Engineer: The target is a type II toxin-antitoxin system RelE/ParE family toxin from Flavobacteriaceae: MSNDRYSIFWTSIAKQSYVNELDFIKYKWNLKEVEKFMHMVEHQLSLLSNNVLQGRLSVKTGIYKLMISKQTSLFYVYRKDKKQIDLLLFWNNSKNPKALKNLLSKFKS

The starting antibody Fv, with heavy (HC) and light (LC) chains each numbered sequentially, is: VH: QVQLQESGPGLVKPSQTLSLTCSFSGFSLSSSLYRAGWIRQPSGKGLEWLAHIHSNDQKNYNPSLKSRLTISKDTSKNQVSLKITSVTAADTAVYFCARIRSLTQAFDSWGQGTLVTVSS VL: DIQMTQSTSSLSASVGDRVTITCRASQSIGGFLNWYQQKPGKAVKLLIYWTSYLHSGVPSRFSGSGSGTDYTLTISSLQQEDFATYFCQQLDNYSSTFGQGTKLEIK

Structure prediction before any mutation:
């Protein structure tokens, strides 16, 4: 565990969903709040990639969930063969759970 | 506060190996959220990415140059190095090092660059 | 491998002008495109990441837009300090490709 430092890999869905979160924050508040959110995400990803923090595992799917903030959850998986974490989805917790299920189903195959 | 400084030989003879060192401060490659990398620019031409290295020693190279490139790091000294073997006049360029932030996947801090001329 | 094309190598403009610089990818890149500014004798600066987000400290007169293969950098009211060469950059997890640059010159 102490030797493992994971690189971060952005899936296309993770990139788009992260941008959607930034756009939502910009629309609802302002650019300063976008910057604060980005720093929070960066801090959490640093803890995650250094094995200081770990999300909740769904044993059925192998997908981890980490609550980044009250607003946002991150879904990810480990690629142990590459010492890599694949970011799958940034999810706004206030959105429709059916949409979440649909987005995550794209990673089951 | 983030600073990067390139150091190189200035002049290299054809067929020799070009060695470059980047010394940096304000960040560390012990952090898994950063990579450090090399970009070059021939006189009057565009930017060409060469390689980057992650804190876990993952290395990625420009495919067209991969056989001639070696990137390495010394995390305790805050240094990243690049070697280019079998140089020719086509390798004459300004060489930059830069930090890559995983969150934005952008080269968000660059050194000033160092000119390397390949000439006999 | 993805090629980035900036069809205009040089562009002349005056202080106060609205300037648009274009960049085209050889295939769709999903909006993961950055813009950089290079001035002689100075370090290259990141301006915009992920199409439209300003890097910290970049003046608000800079903006970016685009999708798919076509992207633009806009300077809404050109300032003396904005004369420079501008590069777009496609990024992915393992490699990067730059456009060849657009030099913005005083008219």
């Amino acid at each position: 565990m102490s030797n493992d430092r994971y690189s971060i890999f952005w899936t296309s869905i993770a990139k788009q969903s992260y941008v959607n979160e930034l756009d939502f924050i910009k629309y609802k508040w302002n650019l300063k709040e976008v910057e604060k959110f980005m720093h929070m995400v960066e801090h959490q990803l640093s803890l995650l990639s250094n094995n200081v923090l770990q999300g909740r595992l769904s044993v059925k799917t192998g997908i981890y969930k980490l609550m980044i903030s009250k607003q946002t959850s991150l879904f990810y998986v480990y690629r142990k063969d590459k010492k890599q974490i694949d970011l799958l989805l940034f999810w706004n917790n206030s959105k429709n759970p059916k949409a979440l299920k649909n987005l995550l189903s794209k990673f089951k195959s | 506060q983030v600073q990067l400084q390139e150091s190189g030989p200035g002049l290299v003879k054809p067929s020799q190996t070009l060695s470059l060192t980047c010394s940096f401060s304000g960040f560390s490659l012990s952090s898994s959220l950063y990579r450090a990398g090399w970009i070059r620019q021939p006189s009057g031409k565009g930017l060409e990415w060469l390689a980057h290295i992650h804190s876990n020693d993952q290395k990625n190279y420009n495919p067209s140059l991969k056989s001639r490139l070696t990137i390495s790091k010394d995390t305790s000294k805050n240094q990243v190095s690049l070697k280019i073997t079998s140089v020719t006049a086509a390798d004459t360029a300004v060489y930059f090092c830069a930090r890559i932030r995983s969150l934005t996947q952008a080269f968000d801090s660059w050194g000033q660059g160092t000119l390397v001329t390949v000439s006999s | 491998d993805i090629q980035m094309t900036q069809s205009t190598s040089s562009l002349s403009a005056s202080v106060g002008d609205r300037v648009t610089i274009t960049c085209r990818a050889s295939q769709s890149i999903g909006g993961f495109l950055n813009w950089y500014q290079q001035k002689p004798g100075k370090a290259v600066k990141l301006l915009i990441y992920w199409t439209s987000y300003l890097h910290s400290g970049v003046p608000s007169r800079f903006s970016g837009s685009g999708s798919g293969t076509d992207y633009t950098l806009t300077i809404s009211s050109l300032q003396q300090e904005d004369f420079a060469t501008y590069f777009c950059q496609q990024l992915d997890n393992y490699s990067s490709t730059f456009g060849q640059g657009t030099k913005l010159e005083i008219k």

Analyst: Every structure and binding outcome here comes from computation rather than measurement.

Engineer: What does LC N93->D do in CDR-L3?

Analyst: It gives a large predicted loss. The asparagine lies against target F9 and hydrogen-bonds to the backbone of target W10. Aspartate has a similar shape with a negative charge, but this mutant cannot be placed reliably on the target, so the cause is unclear.

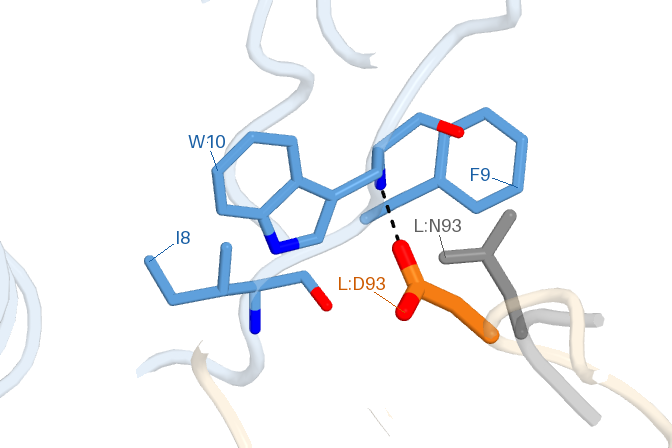
LC N93->D near target I8, F9 and W10, with the old side chain gray, the new one orange and target residues blue. Each close-up shows one of several predicted models, with close polar atoms joined by dashes; the text goes by what most predictions agree on, which may be fewer bonds.

Engineer: And LC G30->Y/LC N93->Y?

Analyst: That mutant is a far poorer predicted binder than the start, which remains the current lead. The CDR-L1 glycine only grazes target Q16, while LC N93 engages target F9 and W10. Two bulky rings may be hard to accommodate, but without a dependable model of the complex, neither can be singled out.

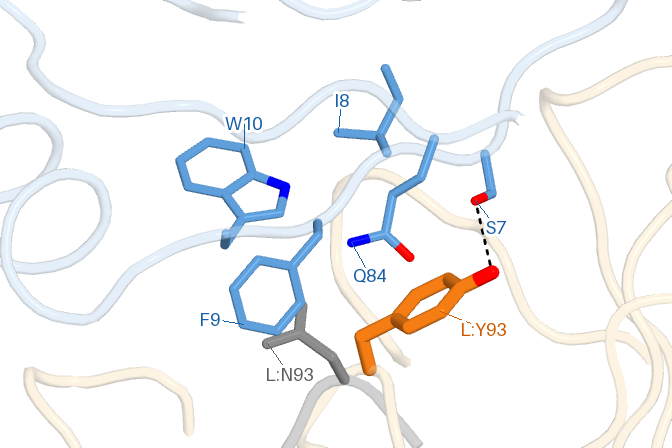
LC N93->Y with target S7, I8, F9, W10 and Q84.

Engineer: How does HC S30->D/LC F32->S fare?

Analyst: It is a better predicted binder and becomes the current lead. In CDR-H1, the aspartate keeps serine's backbone hydrogen bond to target R5. In CDR-L1, the new serine still touches target K15, as phenylalanine does, and adds a hydrogen bond to it. LC W50 also settles against that lysine. A small polar side chain may suit this spot, though the two substitutions share the credit.

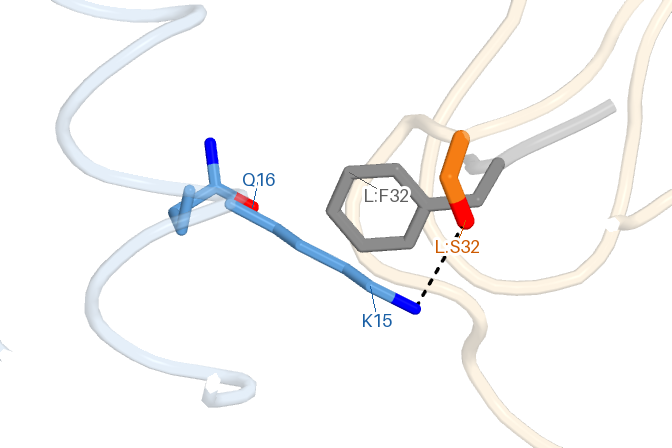
LC F32->S beside target K15 and Q16.

Engineer: What about HC D30->S/LC L91->H on that lead?

Analyst: The pair is predicted to diminish binding sharply and is dropped. HC position 30 loses its bond to target R5, and LC position 91, in CDR-L3, loses its faint contact with target K15. The antibody shifts, with HC S32 leaving target S49 and HC L33 trading target L45 for H39. Either substitution could be responsible.

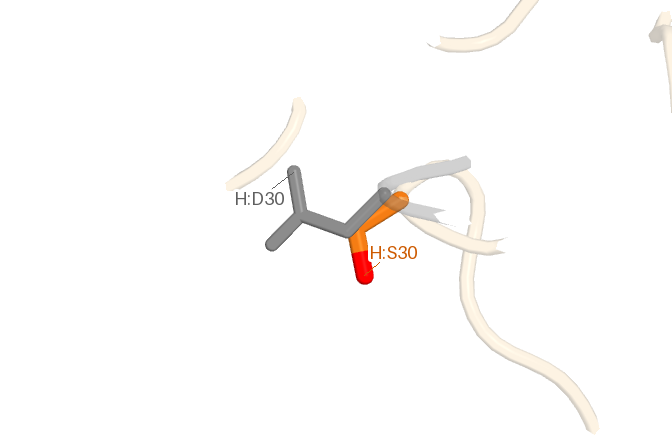
HC D30->S, with the old binder laid onto the new pose.

Engineer: What happens with HC T104->I in CDR-H3?

Analyst: There is a predicted gain, and the substitution is carried forward. Threonine has no lasting target contact, whereas isoleucine brushes M38 on a target helix, a reasonable partner for a nonpolar side chain. The benefit may be partly indirect: HC H54 moves from target S7 to F9, and HC S55 and HC N56 gain hydrogen bonds to target S7. Some CDR-H1 packing on target L45 and S49 is lost.

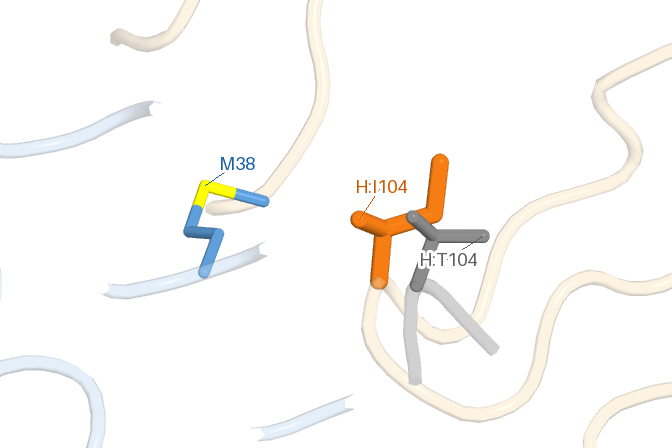
HC T104->I next to target M38.

Engineer: And LC S52->E in CDR-L2?

Analyst: Predicted binding falls steeply, so the serine stays. It sits at the edge of contact with target K26, but glutamate puts its negative charge near target D23, which suggests repulsion. Neighbouring LC Y53 also loses its packing on target K26 and its hydrogen bond to the backbone of target D23.

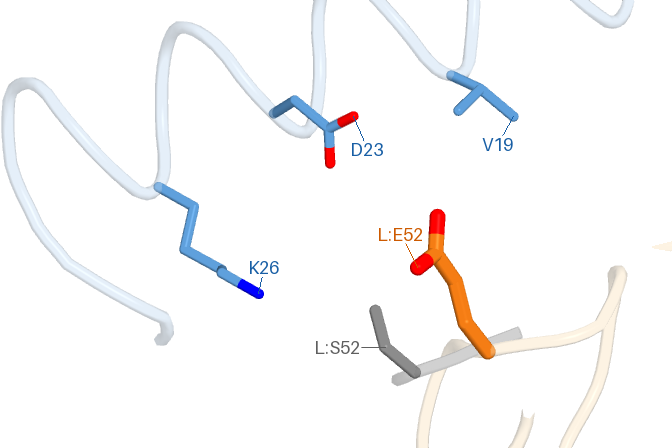
LC S52->E with target V19, D23 and K26.

Engineer: How does LC L91->I compare?

Analyst: It is a much poorer predicted binder than the current lead and is set aside. Both isomers only skim target K15, so direct contact does not explain the result. Branching nearer the backbone might disturb how the loops fit together. Over in CDR-H2, HC H54 leaves target F9, while HC S55 and HC N56 lose hydrogen bonds to target S7.

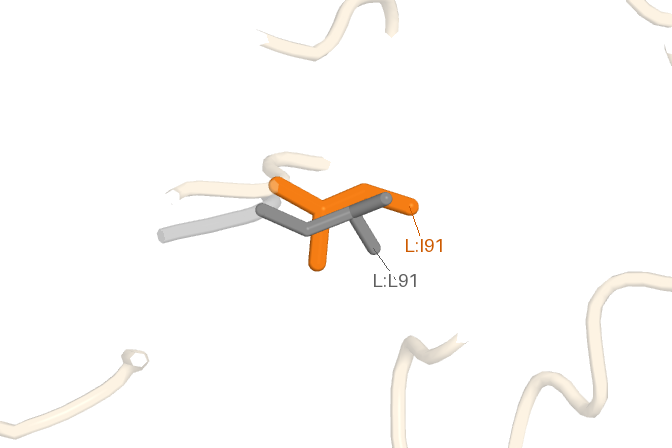
A close-up of LC L91->I.

Engineer: What comes of HC D30->G?

Analyst: It is predicted to boost binding, making this mutant the current lead. Aspartate rests against target R5 in the previous lead, while glycine forms a backbone-to-backbone hydrogen bond with target D4. New hydrogen bonds also link HC S32 to target D4, framework HC T75 to target N3, and HC Q58 to the backbone of target K82. Glycine's small size and flexibility probably let the target's N-terminal loop lie closer.

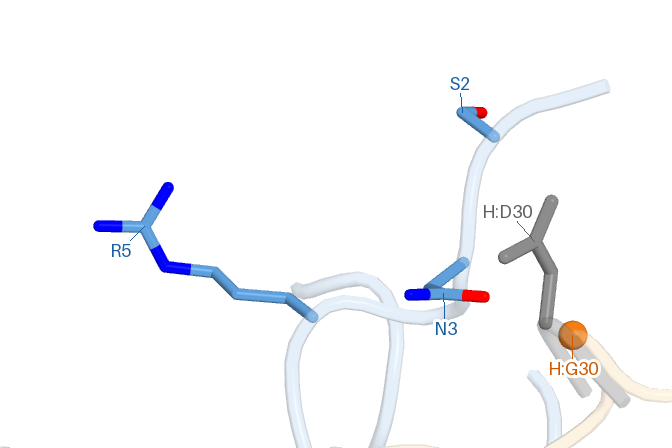
HC D30->G with target S2, N3 and R5.

Engineer: What about HC G30->S/HC H54->I?

Analyst: The predicted loss is large, and neither is kept. Serine lacks glycine's bond to target D4. In CDR-H2, histidine's packing against target F9 gives way to a glancing contact between isoleucine and target S7. HC S55 and HC N56 lose hydrogen bonds to that serine too. A flat ring may fit this target strand better, but the two effects cannot be separated.

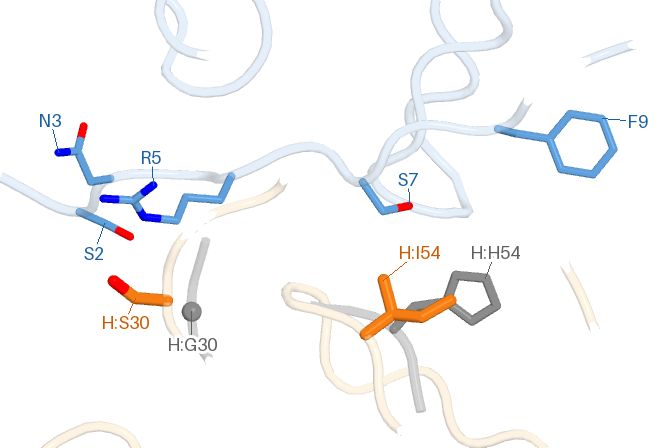
HC G30->S/HC H54->I with target S2, N3, R5, S7 and F9.

Engineer: And HC Q58->M/LC N93->M?

Analyst: Binding is predicted to diminish greatly, so the current lead stands. Both original amides lie against target F9. HC Q58, in CDR-H2, also hydrogen-bonds to target Q84 and the backbone of target K82, and LC N93 to the backbone of target W10. Methionine is a poor hydrogen-bond partner, which may matter, although the mutant has no trustworthy bound structure to confirm it.

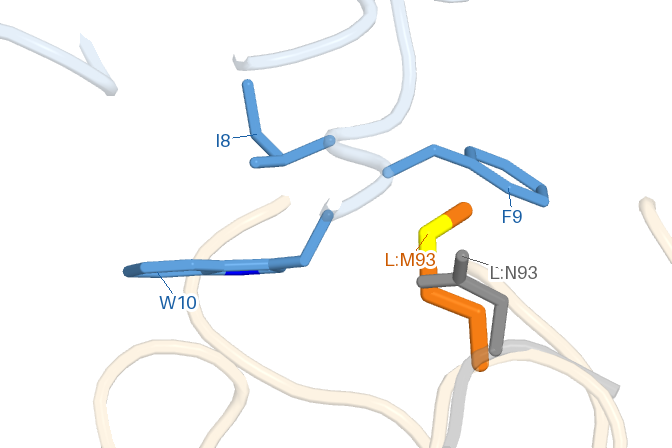
LC N93->M laid onto the earlier design's pose, with target I8, F9 and W10.

Engineer: What does the reversal HC I104->T do?

Analyst: It makes a poorer predicted binder, so isoleucine is retained. The light touch on target M38 disappears and the antibody repositions. HC G30 and HC S32 release target D4, bonding to target R5 and N50 respectively. This supports the idea that isoleucine helps set the orientation of the whole interface.

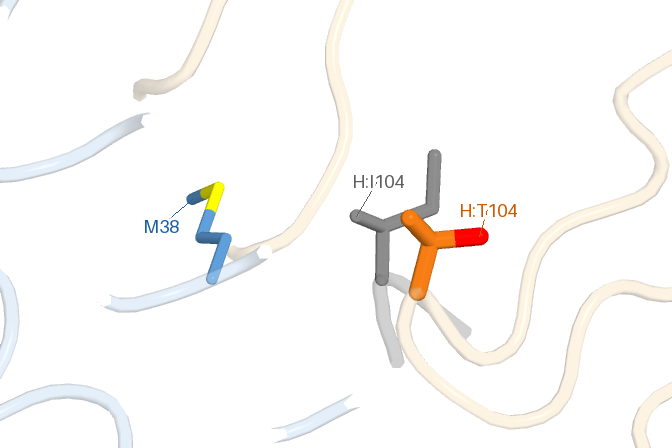
HC I104->T next to target M38.

Engineer: How does LC N93->D behave in the current lead?

Analyst: Predicted binding is essentially unchanged, and the lead keeps asparagine. Aspartate preserves the packing on target F9 and the hydrogen bond to the backbone of target W10, though HC Q58 loses its bonds to target K82 and Q84. The same substitution is very costly in the starting design, so contacts acquired elsewhere may cushion it here.

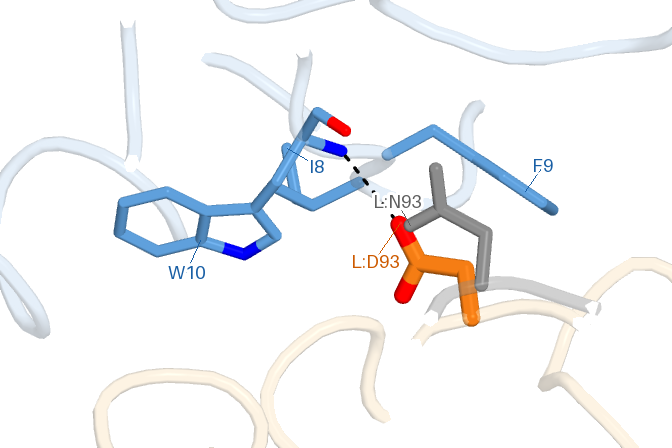
LC N93->D with target I8, F9 and W10.

Engineer: What is the result of HC S32->N/LC Y53->A?

Analyst: A large predicted loss rules out the pair. The CDR-H1 serine hydrogen-bonds to target D4 and S49 and nestles against target I8. The CDR-L2 tyrosine covers target L22, K26, L31 and V34 and hydrogen-bonds to target D23. Alanine is unlikely to fill that helical patch, and asparagine may crowd the serine's site. The mutant's placement is too uncertain to tell which matters more.

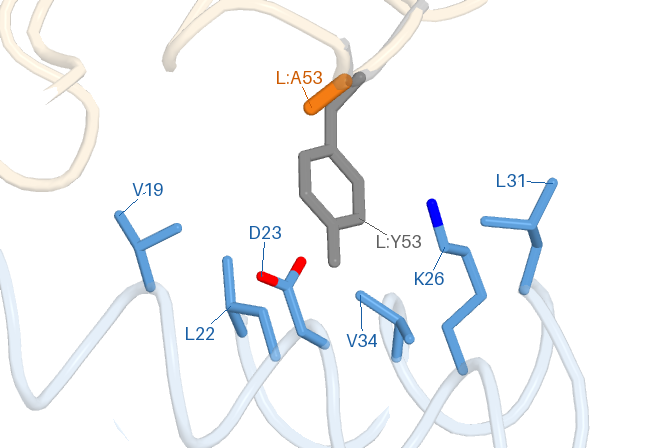
LC Y53->A laid onto the earlier design's pose, with target V19, L22, D23, K26, L31 and V34.

Engineer: And HC S55->M/HC L103->Y?

Analyst: This is a far poorer predicted binder, leaving the current lead in place. In CDR-H2, methionine exchanges serine's hydrogen bond to target S7 for packing on target R5. In CDR-H3, leucine fits among target W10, Y18, M38, V41 and E42, of which tyrosine keeps only M38 and E42. The antibody moves, and CDR-H1 loses its bonds to target D4. The ring may be too large for that pocket, though methionine could also contribute.

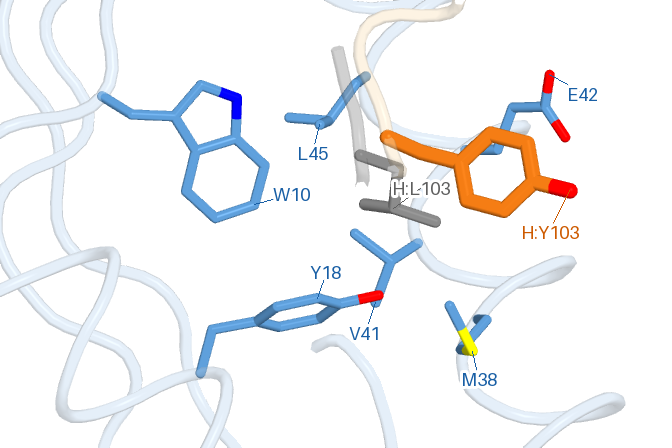
HC L103->Y among target W10, Y18, M38, V41, E42 and L45.

Engineer: How about HC G30->T/HC H54->I?

Analyst: It is predicted to diminish binding severely and is not adopted. Threonine loses glycine's backbone bond to target D4, and isoleucine gives up target F9, scarcely reaching target S7. The adjacent CDR-H2 hydrogen bonds to target S7 go again. This resembles the serine version, but both remove the glycine and the histidine together, so neither isolates the cause.

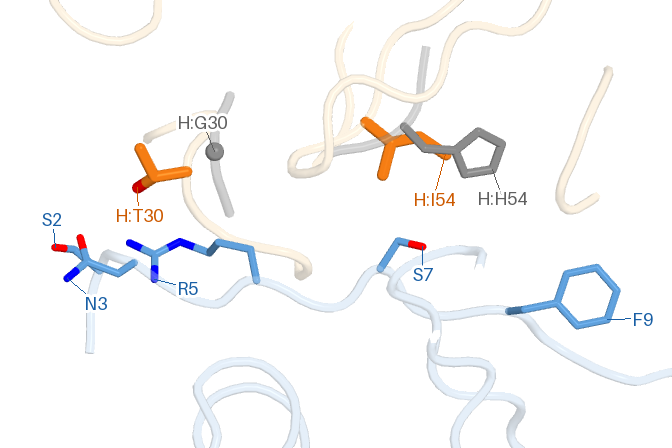
HC G30->T/HC H54->I with target S2, N3, R5, S7 and F9.

Engineer: Which design comes out best overall?

Analyst: The one carrying HC S30->G/HC T104->I/LC F32->S, a far better predicted binder than the start, with a confidently modelled interface: VH: QVQLQESGPGLVKPSQTLSLTCSFSGFSLGSSLYRAGWIRQPSGKGLEWLAHIHSNDQKNYNPSLKSRLTISKDTSKNQVSLKITSVTAADTAVYFCARIRSLIQAFDSWGQGTLVTVSS VL: DIQMTQSTSSLSASVGDRVTITCRASQSIGGSLNWYQQKPGKAVKLLIYWTSYLHSGVPSRFSGSGSGTDYTLTISSLQQEDFATYFCQQLDNYSSTFGQGTKLEIK

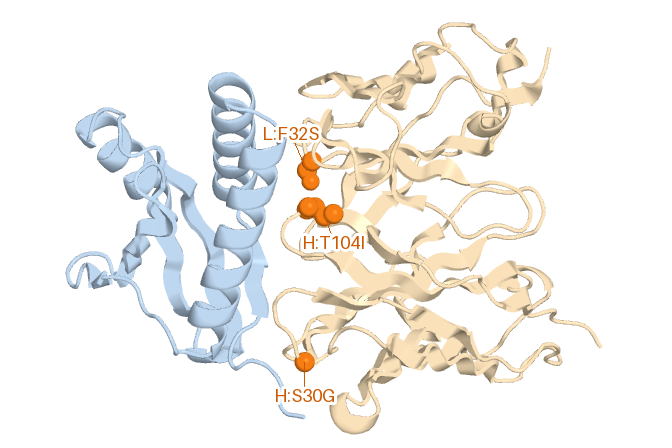
The whole final complex, with the target pale blue, the binder pale orange and side chains that differ from the start as orange spheres.

Engineer: So what does this target want from a binder?

Analyst: On the target's helices, the predictions favor nonpolar and aromatic side chains: HC L103 in the pocket beside target W10, HC I104 near target M38, LC W50 against target K15, Y18 and V19, and LC Y53 across the patch around target L22. HC R101 adds a salt bridge to target E42.

Along the target's strands, they favor rings and amides around target F9, from HC H54, HC Q58, LC N93 and LC Y94, with HC S55 and HC N56 hydrogen-bonding to target S7. Small residues, HC G30 and HC S32, suit the loop at target D4. Serine at LC position 32 may help too, but it only enters as part of a pair, and several other preferences likewise rest on paired substitutions or contacts alone.

The predictions disfavor a negative charge near target D23, isoleucine in place of LC L91, and threonine at HC position 104. Aspartate at LC position 93 is neutral at best. More tentatively, they argue against extra bulk at HC positions 30 and 103, shrinking LC Y53, or replacing the polar residues around target F9 with nonpolar ones.